Nanobody variants against a bacterial-type aldolase

A glutamate on a surface loop is the most distinctive residue of this site on 2-dehydro-3-deoxyphosphogluconate aldolase/(4S)-4-hydroxy-2-oxoglutarate aldolase. It offers a negative charge on a surface that also holds a tryptophan, several prolines and aliphatic side chains. The binder is a 115-residue nanobody, numbered sequentially rather than by an antibody scheme. All structures and binding outcomes here are computed, with no measurements behind them.

Target sequence: MVTFGNVLRSTRLVGIVRGDGVGNTRDAVRVLFESGVRLVEVSLTGPGALEAISAVQVPDGCWLGAGTVRTRSQVSAAIAAGATFAVSPALTESVAACVDAGLPILAGAFTPTEVETALSLGVEAVKLFPASAGGPAYLSALRQPFPDVPFVPVGGVGVAEAEAYLAAGAIAVGVGSPLVGDAASGGDLTALADRAARFVTLASS

Starting nanobody: QLQLVESGGGLVQAGGSMRLSCAASRNVRFRSVGWHRQAPGKQRELVAKINVGGTDYADSVKGRFTISRDNTKNTVYLQMNSLKVEDTAVYYCAADYGLFSQTYWGQGTQVTVSS

Modelled complex:
Amino acid sequence: MVTFGNVLRSTRLVGIVRGDGVGNTRDAVRVLFESGVRLVEVSLTGPGALEAISAVQVPDGCWLGAGTVRTRSQVSAAIAAGATFAVSPALTESVAACVDAGLPILAGAFTPTEVETALSLGVEAVKLFPASAGGPAYLSALRQPFPDVPFVPVGGVGVAEAEAYLAAGAIAVGVGSPLVGDAASGGDLTALADRAARFVTLASS
Amino acid sequence: QLQLVESGGGLVQAGGSMRLSCAASRNVRFRSVGWHRQAPGKQRELVAKINVGGTDYADSVKGRFTISRDNTKNTVYLQMNSLKVEDTAVYYCAADYGLFSQTYWGQGTQVTVSS
Repeated sequence: MVTFGNVLRSTRLVGIVRGDGVGNTRDAVRVLFESGVRLVEVSLTGPGALEAISAVQVPDGCWLGAGTVRTRSQVSAAIAAGATFAVSPALTESVAACVDAGLPILAGAFTPTEVETALSLGVEAVKLFPASAGGPAYLSALRQPFPDVPFVPVGGVGVAEAEAYLAAGAIAVGVGSPLVGDAASGGDLTALADRAARFVTLASS
Repeated sequence: QLQLVESGGGLVQAGGSMRLSCAASRNVRFRSVGWHRQAPGKQRELVAKINVGGTDYADSVKGRFTISRDNTKNTVYLQMNSLKVEDTAVYYCAADYGLFSQTYWGQGTQVTVSS
């Protein structure tokens, strides 16, 4: 069995699912795991997200998390639903709550001060969000004073962007719409599997 | 800044049972926690490991040892049954924690199985 941090470093990919209901969300998550995406988060902004988390059979070696986790009560609810990691969009009260619970947290930050604050809170990695605002050059600049920080760019990350961020020194990338498309809202699950294969191949090279 | 403190070791007759405890100074509910052992003149080897995905055991202890955790006490246990002289070793608790899931080790507890 491997740690969350080891899976993050080795697979270099986090799938981000925001679905329109329990069934579509569960089915999209299942297909992502079957396609080789080992870290998947379900955004709590989607209807039925917590129920979907509870309904997924998580394969060995895979981790299912809750995304857009902002409050202490959301951390508690995510844990109760069976989430094994969390992702926040900002340094909200959820970050300390995750750390206190021992739950791995990818915490959203953009500026050097926010990065430093996330480190002091004990996060698992820094979610660089929104990544599209600065691009890979911004990540490269942040890595000058923070060369050992595990950055995970999220926001507007397609295949070409993922390649560029990984080349710039990100330990992993978080991918939402470019991976999931409409698959968590009733769209084509075969197309989802095809997109997932491209991202998995990219992340493993 | 994770501290792990093992307890419960000592002398036991072959065929007997013993329970080791590993108290963690921080919440390790969602972390990988394991027991390793080192016999005199041998390399340290994994005995048992527990994480959110389940448990894993070395072949030499399967069916005799059980790892478990009590999340309310931040404590991980190793129940050792049907002990053999070959189980004599220093037993170490290990857990991942913090940025990049660094591995932390306890100071160890001696288990001696006499015939």

Each candidate is compared with its parent sequence, the best design up to that point.

1. Phe30His/Phe100Ile changes two rings. In CDR1, Phe30 rests on target Ile79, Thr84, Gly102 and Leu103. In CDR3, Phe100 touches target Pro150, and its backbone hydrogen-bonds to Arg9. With both changes, binding would probably be compromised. No reliable complex emerges, so neither change can be blamed alone, although histidine may be too polar for the patch around Ile79.

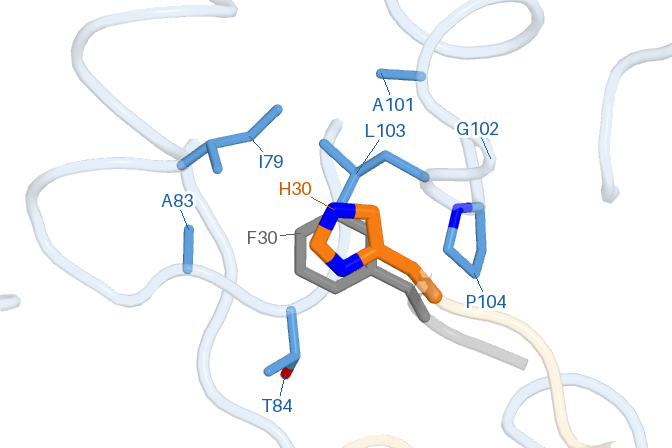
Phe30His near target Ile79, Thr84 and Leu103, with the old side chain gray, the new one orange and target residues blue. Here and below, any dashes link polar atoms that lie close in one sampled model; the text follows the consensus of the predictions, so the two can differ.

2. Gly53Phe/Leu99Phe alters a CDR2 glycine that grazes target Asp60 and a CDR3 leucine lying against target Leu119, Val123 and Pro150. The pair greatly improves predicted affinity and is carried forward. Phe53 covers target Val2 and Asp60 through Trp63. Phe99 meets target Leu8, Arg9, Pro150 and Ile171, with backbone hydrogen bonds to Arg9 and Glu124. Binder Ser101 trades its hydrogen bond to Glu124 for one to Thr3. The surface newly buried by Phe53 plausibly helps, but the changes are not separated.

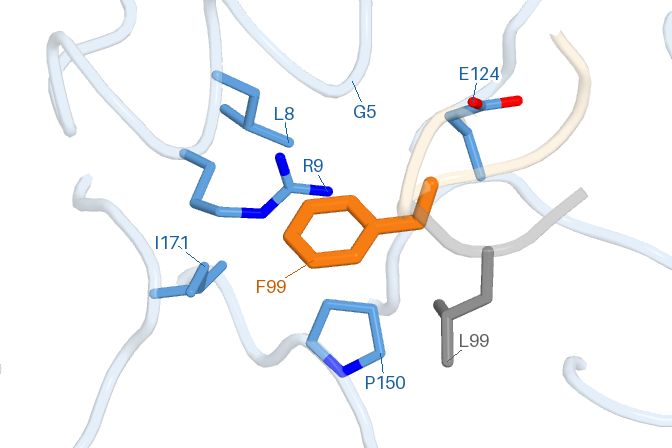
Leu99Phe near target Leu8, Arg9, Pro150 and Ile171, with the old binder laid onto the new pose.

3. Asn27Gln/Phe53Leu lengthens a CDR1 side chain that hydrogen-bonds to the backbone of target Asp100 and Ala101, and replaces the ring lying on Trp63. The interface is likely far worse than that of the parent sequence. The binder cannot be placed with confidence, and either disturbed hydrogen bonds or lost ring packing could be responsible.

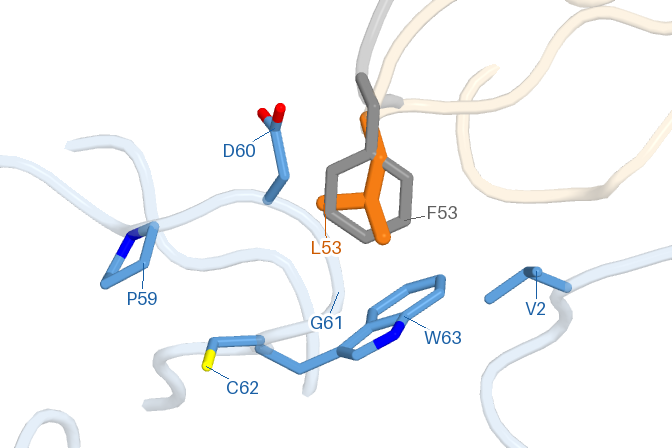
Phe53Leu beside target Val2 and Asp60 through Trp63.

4. Phe30Trp/Phe53Leu enlarges the ring on target Ile79 and Leu103 and shrinks the side chain on Trp63. The predicted result is a large loss of binding relative to the parent sequence. No dependable pose shows whether tryptophan fits, and the Leu53 shared with candidate 3 could account for both losses.

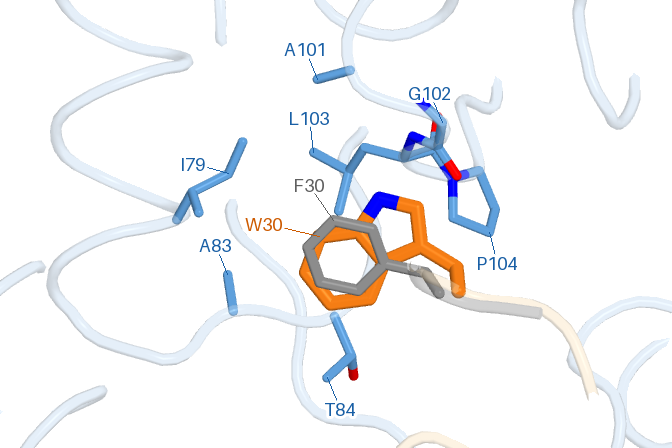
Phe30Trp near target Ile79, Thr84 and Leu103, with the variant laid onto the earlier design's pose.

5. Arg31Gly removes a CDR1 side chain that forms a salt bridge with target Glu124 and hydrogen-bonds to the Gly102 backbone. Introducing it is expected to lower binding sharply, and no convincing complex is found. As a lone change, it points to the arginine as an anchor that probably ties two target loops to the binder. Glycine may also loosen CDR1.

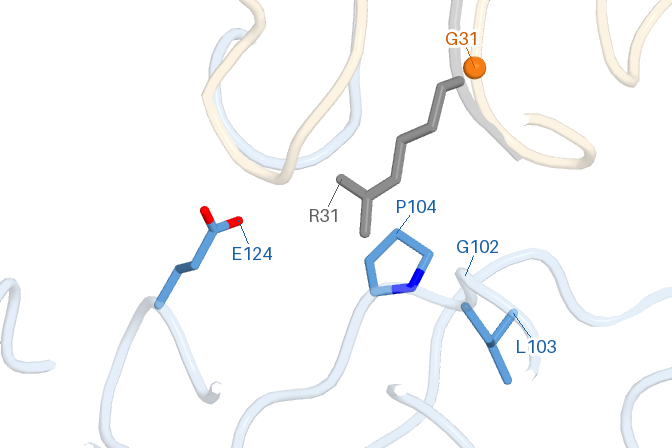
Arg31Gly beside target Gly102, Pro104 and Glu124.

6. Gly98Tyr puts a large ring at a CDR3 position that only brushes target Glu124. When it is introduced, the modelled complex is much weaker and its geometry uncertain. The glycine's sparse contacts do not explain this. Perhaps there is no room for a ring, or the loop needs backbone angles that favor glycine.

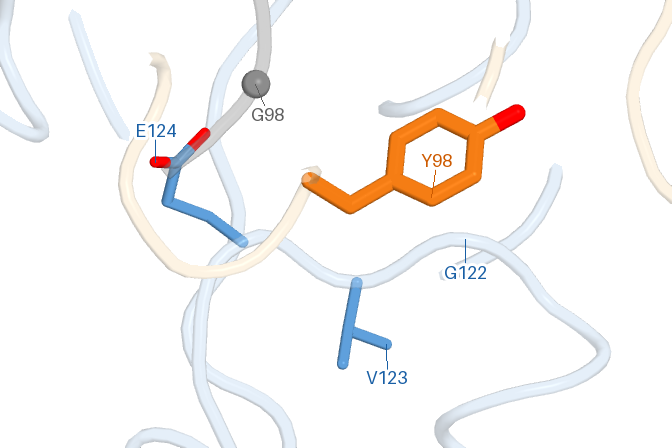
Gly98Tyr beside target Gly122, Val123 and Glu124.

7. Phe53Ile swaps the ring spanning target Val2 and Asp60 through Trp63 for a branched aliphatic group. Binding would probably be severely compromised. There is no trustworthy pose to inspect, but this single change suggests that hydrophobicity is not enough. A flat ring probably lies better along the target's loop backbone and tryptophan.

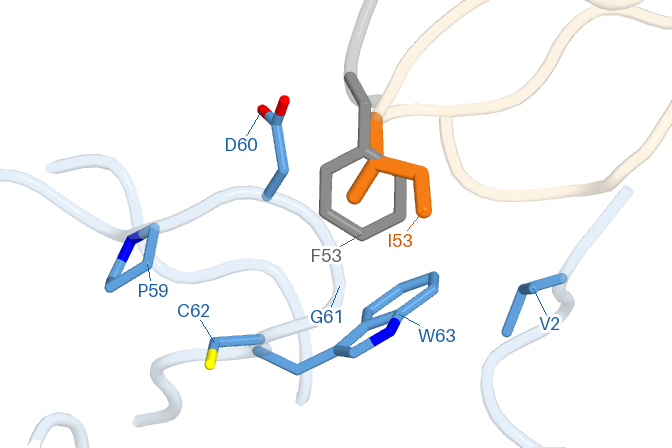
Phe53Ile near target Val2, Gly61 and Trp63.

8. Val52Ile/Phe99Leu extends a CDR2 valine on target Trp63 and Thr84, and restores leucine where the ring meets Leu8, Arg9, Pro150 and Ile171. This improves predicted affinity, and the candidate becomes the parent sequence. Ile52 keeps the valine's partners, while Leu99 touches target Leu119 and Pro150 and pairs backbones with Val123. Binder Phe100 gains a backbone hydrogen bond with Glu124, and binder Tyr97 bonds to the backbone of target Val99, although binder Asn27 loses its hydrogen bonds. Fuller packing or a better seated CDR3 could explain the gain. Since Phe99 is dispensable here, Phe53 looks the likelier source of the gain in candidate 2.

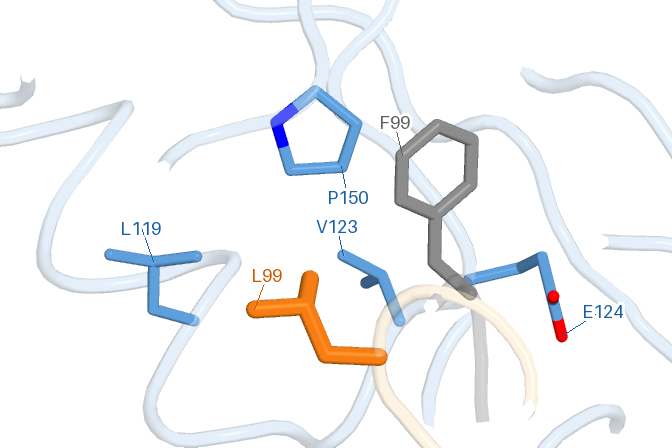
Phe99Leu near target Leu119, Val123 and Pro150, with the old binder laid onto the new pose.

9. Arg29His/Phe53Ile changes a CDR1 arginine that skims target Ile79 and Ala101, along with the ring on Trp63. The interface is likely much poorer than that of the parent sequence, and no clear binding mode appears. Phe53Ile is already damaging alone, so this says little about His29.

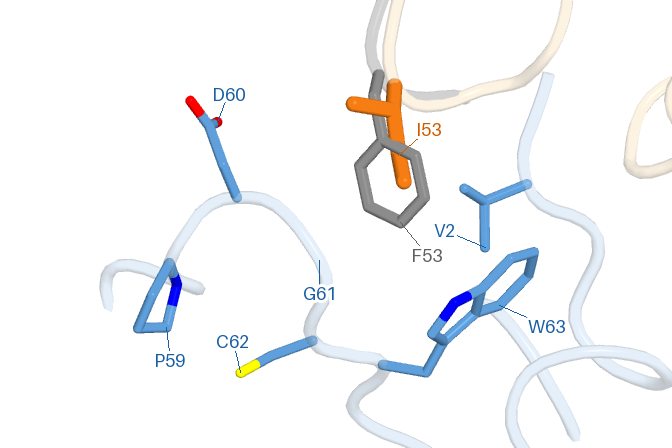
Phe53Ile beside target Val2 and Pro59 through Trp63.

10. Arg31His/Ser101Arg replaces two partners of target Glu124: the salt-bridging arginine and a CDR3 serine that now hydrogen-bonds to it through both side chain and backbone. The serine also touches target Thr3 and bonds to the Gly5 backbone. Computed binding shows a large loss relative to the parent sequence, with no reliable pose. Histidine is probably too short and too weakly charged to keep the bridge, and arginine may crowd the serine's niche.

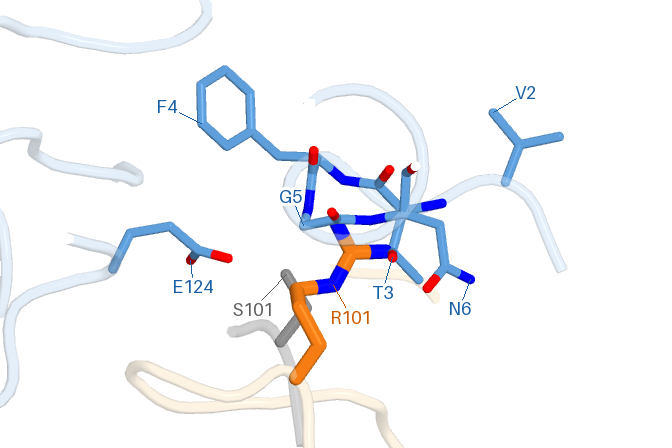
Ser101Arg near target Thr3, Gly5 and Glu124, with the variant laid onto the earlier design's pose.

11. Phe100Leu trims a residue that lies against target Arg9, Pro150 and Ile171 and pairs backbones with Glu124. Introducing it is predicted to raise binding, and it is kept. Leu100 retains the backbone bond and the contacts with Pro150 and Ile171 but no longer leans on Arg9. No new contact explains the gain, so the smaller side chain may simply fit with less strain.

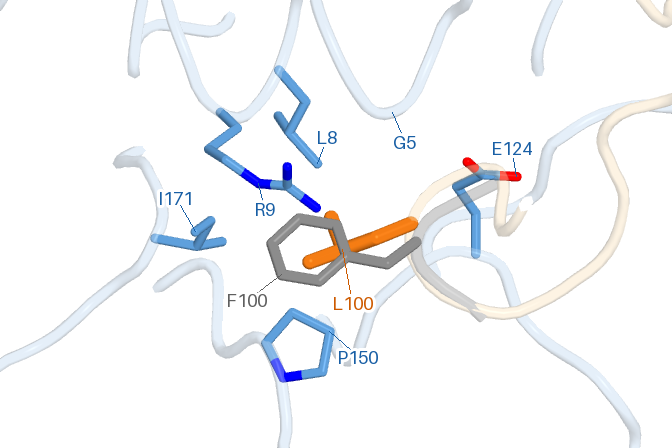
Phe100Leu among target Arg9, Glu124, Pro150 and Ile171.

12. Ile52Leu/Ser101Gly moves the branch point of the side chain on target Trp63 and Thr84, and deletes the one engaging Thr3, Gly5 and Glu124. With these changes, the modelled complex is far weaker. Leu52 keeps the same partners, but neighboring Phe53 loses target Cys62, and Gly101 retains only the backbone bond to Glu124. Lost hydrogen bonds and a shifted CDR2 may both contribute.

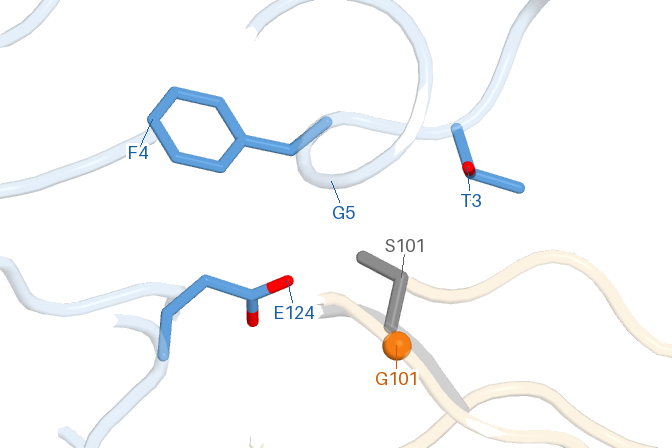
Ser101Gly beside target Thr3, Gly5 and Glu124.

13. Ser32Asp/Leu100Phe adds a charge where CDR1 lightly touches target Met1 through Thr3, and returns a ring to the position on Pro150 and Ile171. Binding would probably be badly compromised. Asp32 sits against target Thr3, while Phe100 regains Arg9 and directs its backbone hydrogen bond there instead of to Glu124. Undoing candidate 11 likely explains part of the loss, and partly burying a carboxylate may add to it.

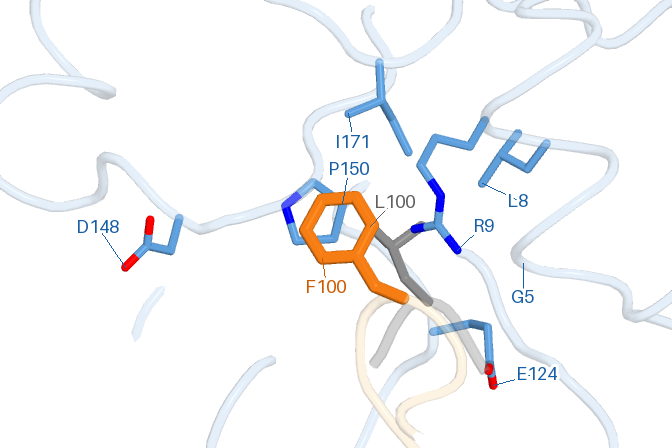
Leu100Phe among target Arg9, Glu124, Pro150 and Ile171.

14. Ser101Gly, on its own, removes the side chain that touches target Thr3 and hydrogen-bonds to Gly5 and Glu124. The change weakens predicted affinity. Only the backbone bond to Glu124 survives, which suggests that the hydroxyl does useful work. The loss is milder than in candidate 12, implying that Ile52Leu carries its own cost there.

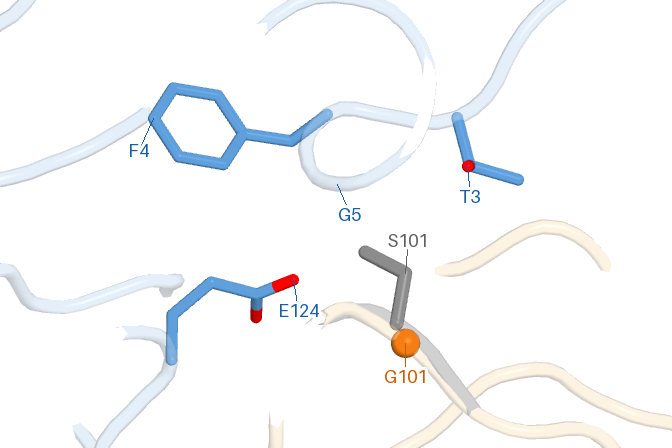
Ser101Gly near target Thr3, Phe4, Gly5 and Glu124.

15. Phe53Leu/Ser101His takes the ring off target Trp63 and puts an imidazole in the serine's place beside Thr3, Gly5 and Glu124. The interface is likely far worse than that of the parent sequence. The pose is unresolved, but both positions are sensitive to single changes, so both may contribute.

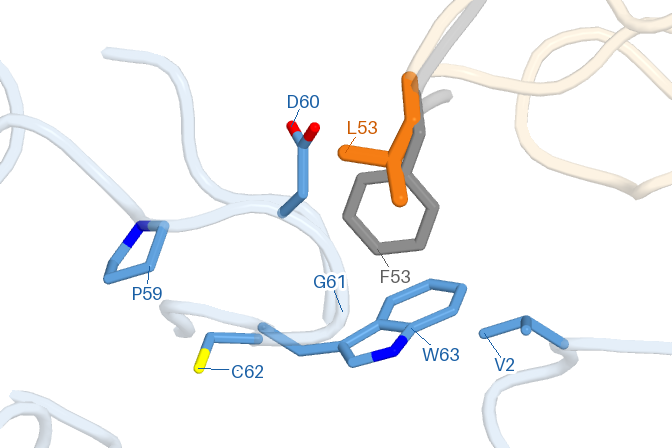
Phe53Leu near target Val2, Asp60 and Trp63, with the variant laid onto the earlier design's pose.

16. Phe30His/Gly98Lys alters the ring on target Ile79 and Leu103 and the glycine that just reaches Gly122 through Glu124. The computed result is a large loss of binding against the parent sequence, without a credible pose. A polar ring on a largely nonpolar patch and added bulk in CDR3 are both plausible causes, even though lysine's charge complements Glu124.

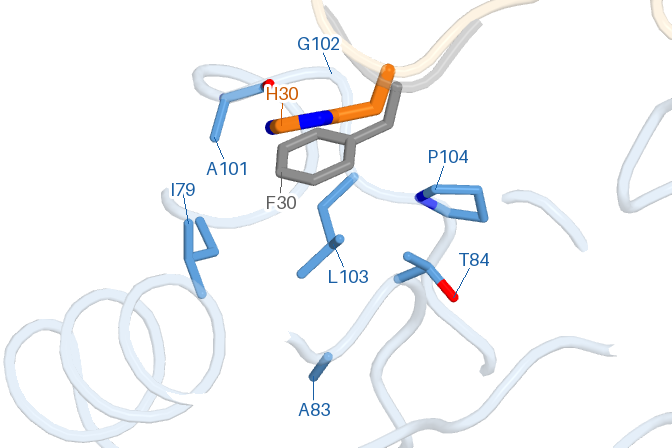
Phe30His near target Ile79, Thr84 and Leu103, with the variant laid onto the earlier design's pose.

17. Leu100Phe/Ser101Gly changes adjacent residues that both hydrogen-bond to target Glu124, with the leucine also touching Pro150 and Ile171. Introducing the pair is expected to lower binding greatly, and the binder's placement becomes unreliable. Each replacement is the poorer choice when compared singly, so their costs probably combine.

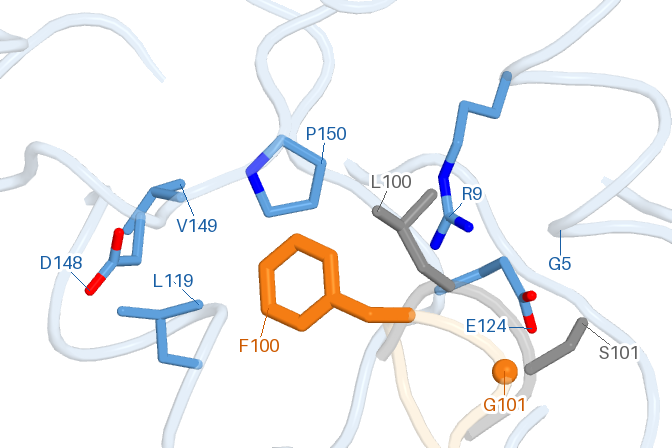
Leu100Phe/Ser101Gly near target Gly5, Arg9, Glu124 and Pro150, with the variant laid onto the earlier design's pose.

The best design overall is candidate 11, which differs from the start by Val52Ile/Gly53Phe/Phe100Leu, position 99 having returned to leucine. Its interface is confidently modelled, and its predicted binding is far better than that of the start.

Final nanobody: QLQLVESGGGLVQAGGSMRLSCAASRNVRFRSVGWHRQAPGKQRELVAKINIFGTDYADSVKGRFTISRDNTKNTVYLQMNSLKVEDTAVYYCAADYGLLSQTYWGQGTQVTVSS

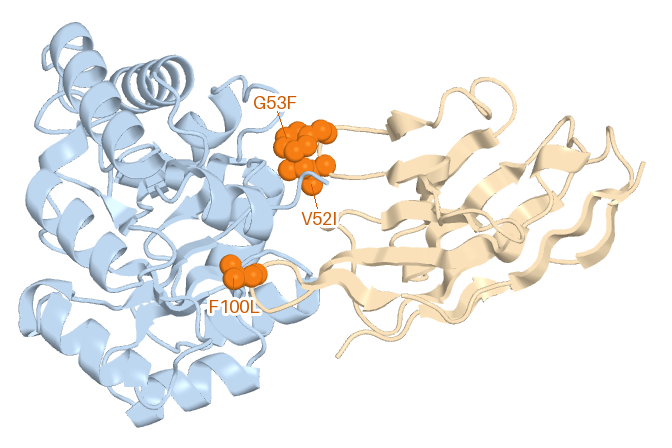
The whole final complex, with the target pale blue, the binder pale orange and side chains that differ from the start as orange spheres.

The predictions favor a binder that surrounds target Glu124 with polar partners: a salt bridge from Arg31, a small hydroxyl from Ser101 and hydrogen bonds from the CDR3 backbone. Around these, they favor an aromatic ring at binder position 53 along target Asp60 through Trp63, and leucine over phenylalanine at binder position 100 against Pro150 and Ile171. Binder Phe30, a beta-branched residue at 52 and Leu99 complete the nonpolar packing, though the evidence for them comes only from paired changes. The predictions argue most clearly against an aliphatic replacement for Phe53, removal of the Arg31 or Ser101 side chain, and bulk at Gly98.